Side-chain swaps in a minibinder against an NlpC/P60 domain-containing protein

The target is an NlpC/P60 domain-containing protein from Bacillota.

Target sequence, possibly a single domain of the protein: MHLISDLVGRRFKEGATGPEEWDCWGLAVEIFRRFGIELPDYRLNCESVASGFVENRGGWLRCAGEIPVPALIVLTTQGICDHIGVYLGAGKFIHAHESAGVVIARTDHVFWKKRIEGYYVPGWLP

Starting minibinder sequence: QIITLSEDEIEKLVDKYPEAFKLIVLAEANSQYENPNARSFIGDDGKDYAEIKIEGMTYRFRVN

Co-folded model of the target and the binder:
């Protein structure tokens, strides 16, 4: 939690990779970096990256049981996988959302719980 | 006026009003952003609630 707490409250901007403005993928890359994990530079918008995870693109593995930290959490809008956050454990995830900027959210929230497609971890790591 | 929604009624609200999705996200994040139309709080029963205001109506629901 304290590893990423300085990011909360920062602004959203499409295509941004920090330090004060982030999009959903740029934020995910930075969170993983802080956990010591380098992610590929896909240079894609968040919607394209999200749909690619569902299709098993880029060597990611969809979690089947207990969710490690960090993991990508893929979210849907109206059934379409178009958004990404990072699972932080204990029912919490962090994401950069156009409406709210960088915020921590609950996986059990009545709104989010039905919109979680799944959780993904790098398949190239141990 | 406060209208208490069930889980299924929240989905109908989101379908009816384009701004509802935004307000729900803002209500969850209200500790960082103050918005007169979106808040979350702990109710008298100790449970977590949100309220969003659309066109003069306040909609309340359990967040979990």
């Amino acid at each position: 939690m304290h590893l990423i707490s300085d990011l909360v409250g920062r602004r959203f901007k499409e295509g941004a990779t920090g330090p004060e403005e982030w999009d959903c993928w740029g934020l995910a890359v930075e969170i993983f970096r802080r956990f010591g994990i380098e992610l590929p530079d896909y240079r894609l918008n968040c919607e394209s990256v999200a749909s690619g995870f569902v299709e098993n693109r880029g060597g990611w593995l969809r979690c089947a049981g207990e969710i490690p930290v960090p993991a990508l959490i893929v979210l849907t809008t109206q059934g379409i996988c178009d958004h990404i956050g990072v699972y932080l454990g204990a029912g919490k995830f962090i994401h950069a959302h156009e409406s709210a900027g960088v915020v921590i959210a609950r996986t059990d929230h009545v709104f989010w719980k039905k919109r979680i497609e799944g959780y993904y971890v790098p398949g190239w790591l141990p | 006026q406060i209208i208490t929604l069930s889980e299924d009624e929240i989905e109908k609200l989101v379908d009816k009003y384009p701004e509802a999705f935004k307000l729900i996200v803002l209500a969850e994040a209200n500790s960082q952003y103050e918005n007169p139309n979106a808040r979350s709080f702990i109710g008298d029963d100790g449970k977590d609630y949100a309220e969003i205001k659309i066109e003069g109506m306040t909609y309340r629901f359990r967040v979990n």

All structures and effects on binding described here are computed predictions, not measurements.

1. With tyrosine in place of Glu28, in the second helix of the starting binder, the modelled interaction gets weaker. The glutamate rests against the target's Ala105 and His109 and hydrogen-bonds to its Trp112 and the backbone of its Arg106. Tyrosine cannot be placed reliably, but its bulky ring probably fails to reproduce this polar fit. The starting design remains the current lead.

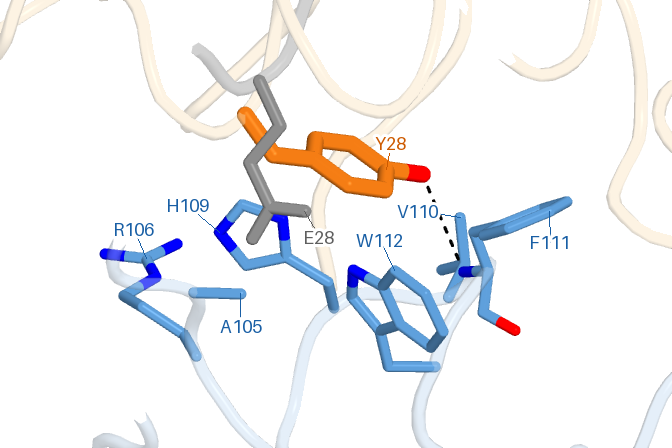
Tyrosine (orange) in place of binder Glu28 (gray), with target residues in blue, including Ala105, Arg106, His109 and Trp112. Throughout, dashed lines are the polar contacts of just the one model drawn; a bond that most other predictions lack is treated as absent in the text.

2. Methionine in place of Glu11, in the binder's first helix, leaves the modelled interaction about as strong as before. A salt bridge to target Arg115 gives way to nonpolar contact with target Val110. Elsewhere, binder Val63 reaches target Arg106, while binder Glu7 and Ile10 lose packing against target Lys114 and Val110, respectively. These changes may cancel, and the swap is not kept.

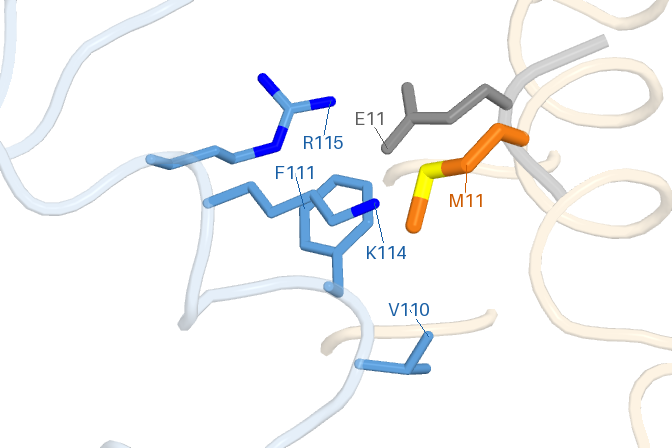
Methionine in place of binder Glu11, with target Val110, Phe111, Lys114 and Arg115.

3. This design has tyrosine in place of Ile24, in the binder's second helix, and the modelled interaction weakens. Isoleucine supplies a compact hydrophobic surface for target Phe111. The tyrosine's position is uncertain, so crowding by its larger, more polar side chain is only an inference. Isoleucine stays.

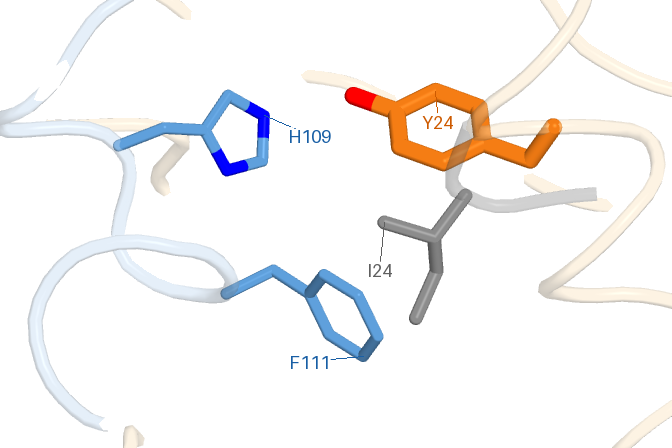
Tyrosine in place of binder Ile24, superimposed on the earlier design's pose, with target His109 and Phe111.

4. Arginine in place of the binder's Glu28 makes the modelled interaction much weaker. No dependable arrangement emerges to compare with the glutamate's hydrogen bonds to target Trp112 and the Arg106 backbone. Arginine is longer, positively charged and a hydrogen-bond donor. Taken with the tyrosine result, this suggests that the site prefers a modestly sized acceptor, and the current lead keeps its glutamate.

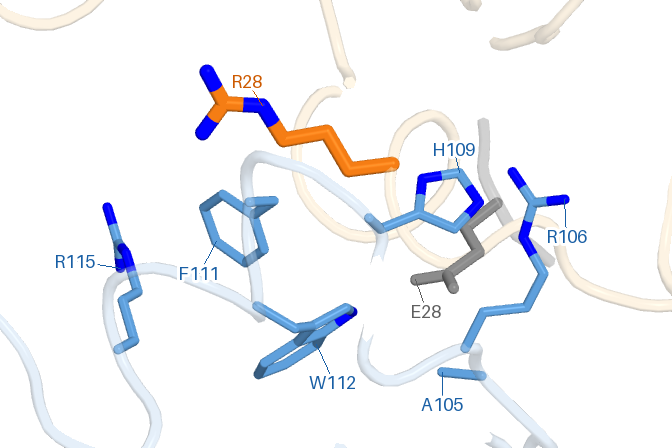
Arginine in place of binder Glu28, among target residues including Arg106, His109, Trp112 and Arg115.

5. With phenylalanine in place of Tyr33, in a binder loop, the modelled interaction is essentially unchanged. Removing the hydroxyl removes a hydrogen bond to the backbone of target Ala100, and the ring leaves that residue for target Gly9 and Val103. Binder Val25 also trades target His97 for Ala100. The hydrogen bond appears dispensable, but the swap is not adopted.

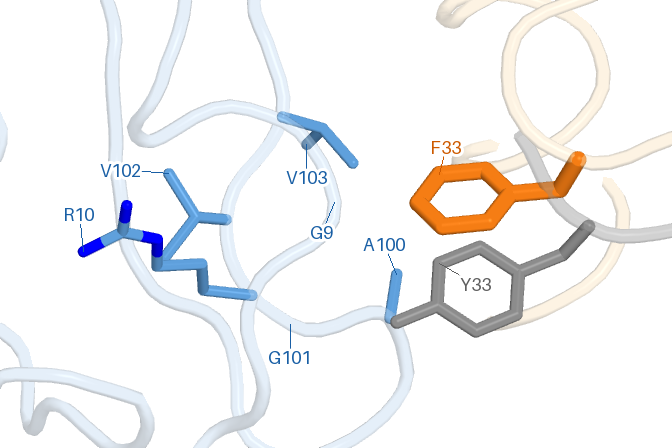
Phenylalanine in place of binder Tyr33, near target residues including Gly9, Ala100 and Val103.

6. Glutamate in place of Asp48, on the binder's third strand, makes no appreciable difference to the modelled interaction. Either acid forms a salt bridge with target Arg106, whose flexible side chain can presumably accommodate the extra methylene group. The current lead retains aspartate.

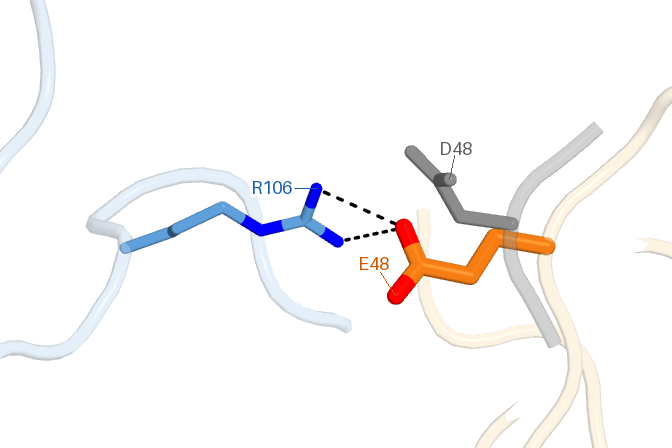
Glutamate in place of binder Asp48, with target Arg106.

7. The design with asparagine in place of Val25, in the binder's second helix, has a modelled interaction comparable to the current lead's. Valine lies against target His97 and Trp112, whereas asparagine meets target Ala100. Several other contacts shift, and binder Phe21 now reaches Trp112, perhaps compensating. A small neutral amide thus seems tolerable, although valine is carried forward.

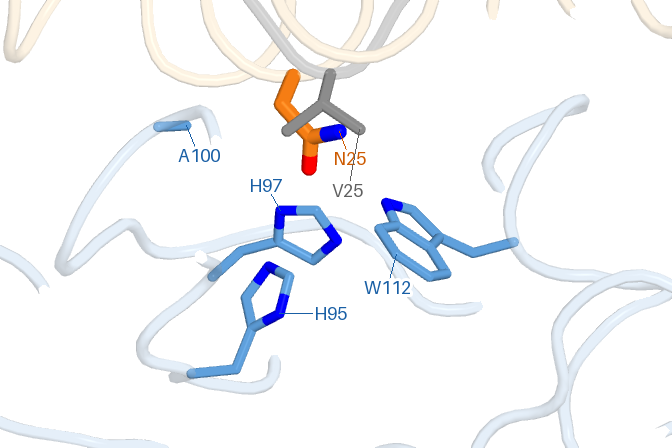
Asparagine in place of binder Val25, with target His95, His97, Ala100 and Trp112.

8. With threonine in place of Val63, in the loop at the binder's C-terminus, the modelled interaction holds steady. Threonine has nearly the shape of valine and preserves both the contact with target His109 and the main-chain hydrogen bond to target Val110. It adds a hydrogen bond to target Arg106 without evident benefit, possibly because water would serve its hydroxyl equally well. Valine stays.

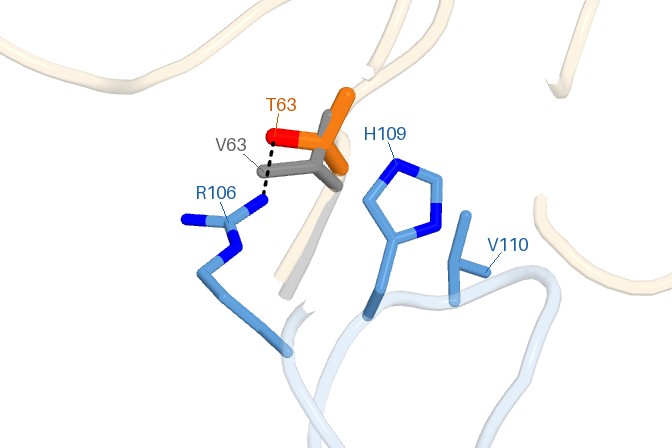
Threonine in place of binder Val63, with target Arg106, His109 and Val110.

9. Lysine in place of Glu7, in the binder's first helix, greatly weakens the modelled interaction. The glutamate sits against the target's Val110 and Lys114 and forms salt bridges with its Lys113 and Lys114. The new residue's contacts cannot be assigned with confidence, but repulsion between a binder lysine and these target lysines is a plausible contributor. The swap is discarded.

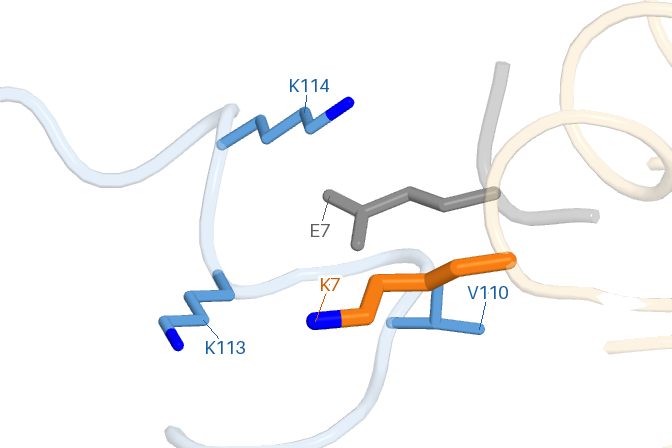
Lysine in place of binder Glu7, with target Val110, Lys113 and Lys114.

10. Tyrosine in place of Phe21, in the binder's second helix, leaves the modelled interaction much as it was. The ring still meets target His97 and Phe111, and the hydroxyl adds a hydrogen bond to His97. Binder Tyr33 also gains a hydrogen bond to the backbone of target Gly9. These polar additions bring no clear predicted advantage, and the current lead stands.

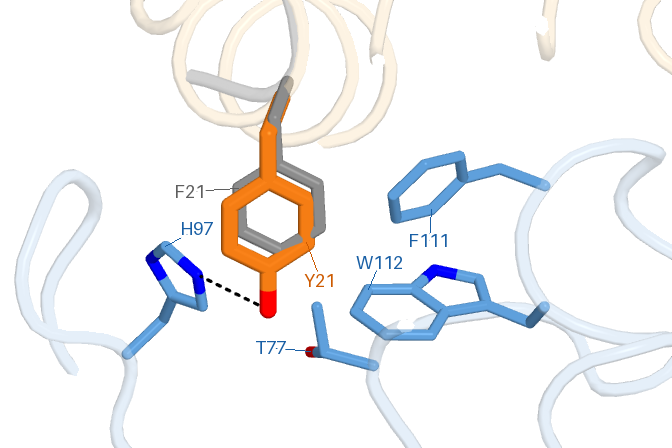
Tyrosine in place of binder Phe21, with target Thr77, His97, Phe111 and Trp112.

11. When the binder carries leucine in place of Val63, the modelled interaction gets weaker. The prediction is too uncertain to show whether the contact with target His109 or the main-chain bond to target Val110 survives. Valine and threonine are both short and branched at the beta carbon, so leucine's longer shape may suit this close approach of backbones less well. Valine is retained.

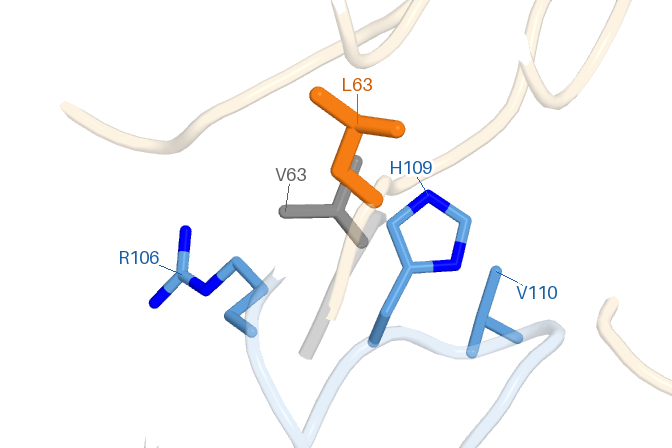
Leucine in place of binder Val63, with target Arg106, His109 and Val110.

12. With aspartate in place of the binder's Glu7, the modelled interaction is about the same. The shorter acid still touches target Val110 but no longer bridges to target Lys113 and Lys114, while binder Val63 gains contact with target Arg106. Set beside the lysine result, this suggests that negative charge near these lysines may suffice without direct salt bridges. Glutamate remains in the current lead.

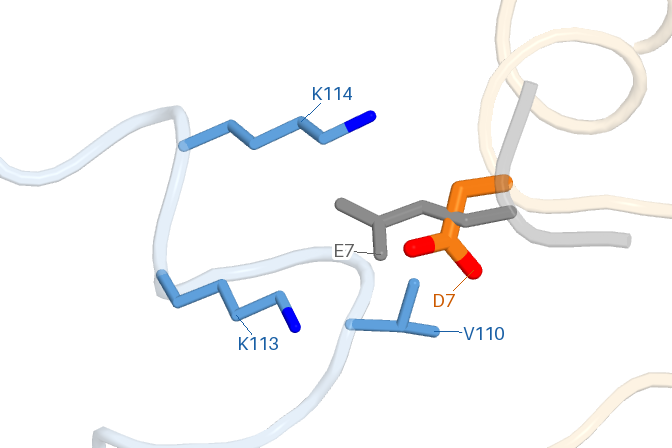
Aspartate in place of binder Glu7, with target Val110, Lys113 and Lys114.

13. Alanine in place of the binder's Phe21 makes the modelled interaction much stronger. Alanine keeps the contact with target Phe111 and gives up target His97, and binder Val25 now reaches Phe111 too. Binder Gln32 and Tyr33 lose their packing against target Val103 and Ala100, respectively. The contacts alone do not explain so large a gain. Since phenylalanine and tyrosine perform alike, removing the ring may let the helix settle more comfortably against Phe111. This design becomes the current lead.

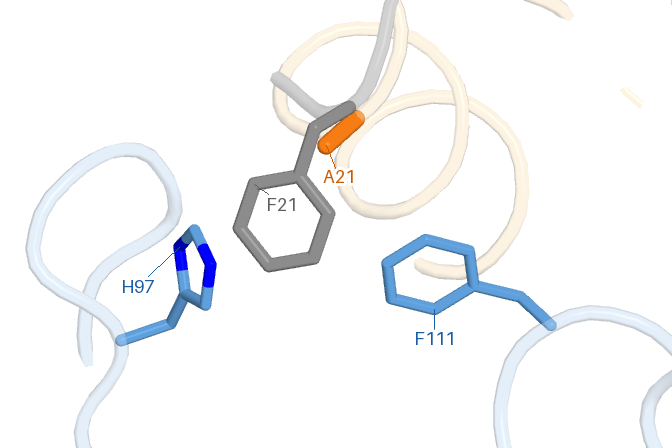
Alanine in place of binder Phe21, with target His97 and Phe111.

14. With valine in place of Ile10, in the first helix of the binder that now carries Ala21, the modelled interaction gets stronger. Isoleucine leans on target Val110, which valine only grazes. However, binder Glu11 gains contact with target Lys114, and binder Val14 with target Phe111. Trimming the side chain may allow these neighbours a closer approach. The current lead now has both Val10 and Ala21.

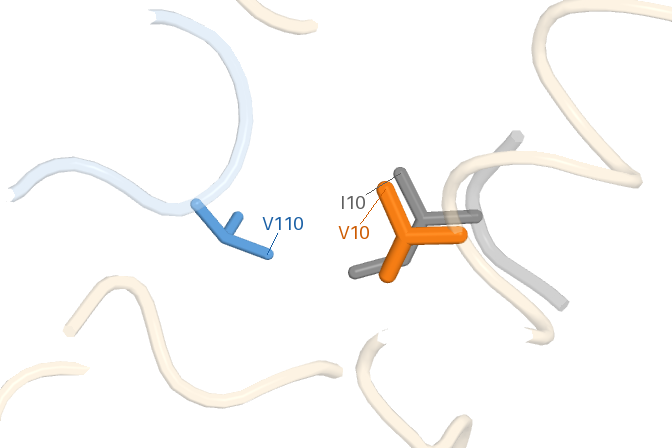
Valine in place of binder Ile10, with target Val110.

15. This design puts lysine in place of the binder's Val25, and the modelled interaction becomes far weaker. In the current lead, valine nestles among target His97, Phe111 and Trp112. Lysine has no trustworthy placement, but a long, charged side chain is probably costly to bury among these rings. The asparagine tolerated earlier, in a binder that still has Phe21, is both smaller and neutral. The swap is dropped.

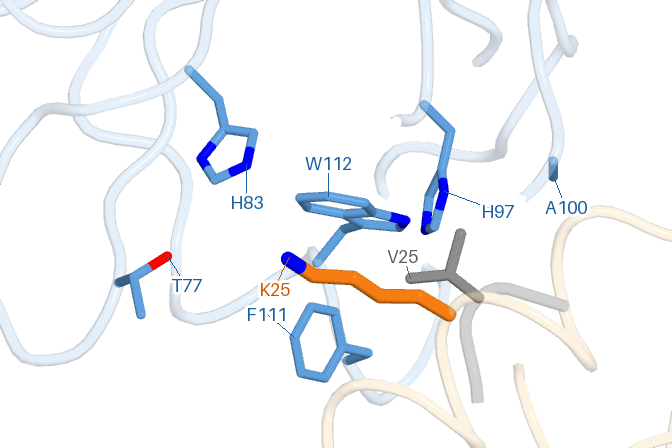
Lysine in place of binder Val25, among target residues including His97, Ala100, Phe111 and Trp112.

16. Tryptophan in place of Phe61, on the binder's fourth strand, sharply weakens the modelled interaction. Phenylalanine makes hydrophobic contact with target Val110, whereas the tryptophan's position is unresolved. As both are aromatic, the likely difficulty is size, with the indole crowding either the target or the binder's own fold. Phenylalanine is kept.

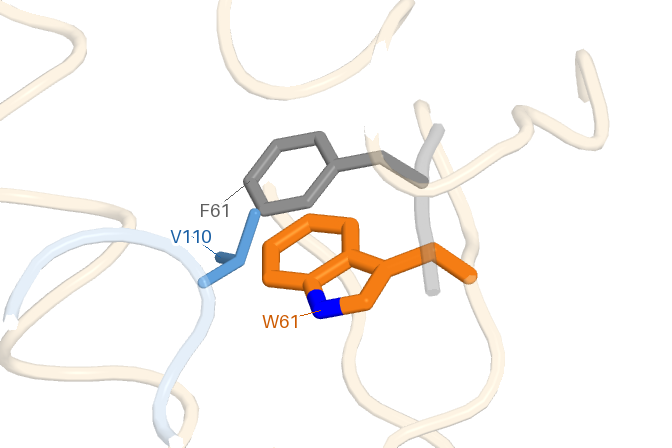
Tryptophan in place of binder Phe61, with target Val110.

17. With tryptophan in place of the binder's Glu7, the modelled interaction gets much weaker. The indole lies against target Val110, Phe111 and Lys114, but the salt bridges to target Lys113 and Lys114 disappear. Binder Asp8 also loses a salt bridge to Lys114, and binder Glu11 and Val14 lose their contacts with Lys114 and Phe111, respectively. Because aspartate is tolerated here without salt bridges, the loss of negative charge and the disturbance of neighbours are likelier causes. The current lead is unchanged.

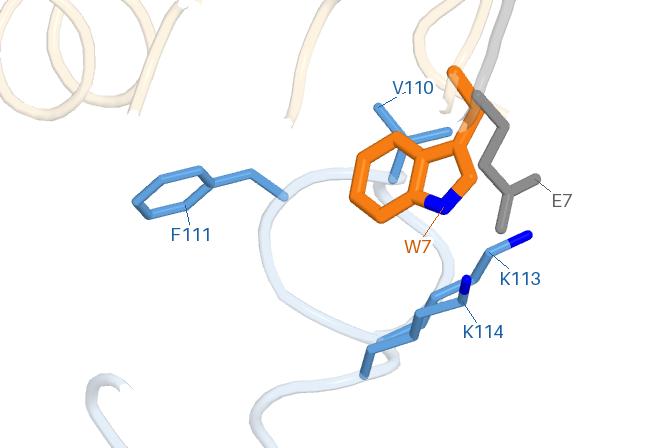
Tryptophan in place of binder Glu7, with target Val110, Phe111, Lys113 and Lys114.

The best design overall is design 14, with valine in place of Ile10 and alanine in place of Phe21. Its modelled interaction is much stronger than that of the starting binder, and its interface is predicted with confidence.

Final minibinder sequence: QIITLSEDEVEKLVDKYPEAAKLIVLAEANSQYENPNARSFIGDDGKDYAEIKIEGMTYRFRVN

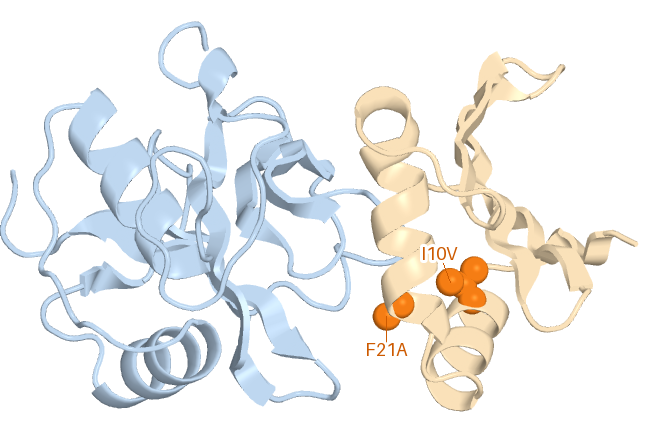
The whole final complex, with the target in pale blue, the binder in pale orange, and the binder's Val10 and Ala21 side chains as orange spheres.

The predictions favor a binder that fits closely around the target's Val110, Phe111 and Trp112 without crowding them. Binder Val14, Ala21, Ile24 and Val25 present compact hydrophobic side chains to Phe111, while binder Phe61 meets Val110. Both predicted gains come from smaller side chains, alanine at position 21 and valine at position 10. At binder position 63, a short, beta-branched residue, valine or threonine, preserves the main-chain hydrogen bond to Val110.

Around this patch, the predictions favor acidic side chains. Binder position 7 suits glutamate or aspartate near target Lys113 and Lys114, and position 28 suits glutamate, which hydrogen-bonds to target Trp112 and the Arg106 backbone. Either acid serves at position 48, opposite Arg106. Binder Asp8 and Glu11 also form salt bridges, although methionine does about as well at position 11.

The swaps to avoid, according to the predictions, introduce positive charge at binder positions 7, 25 or 28, bulky rings at 7, 24 or 28, tryptophan at 61, or leucine at 63. Extra hydrogen bonds from positions 21 and 63 bring no clear computed benefit, so side-chain size and complementary charge appear to be better guides to this surface than added contacts alone.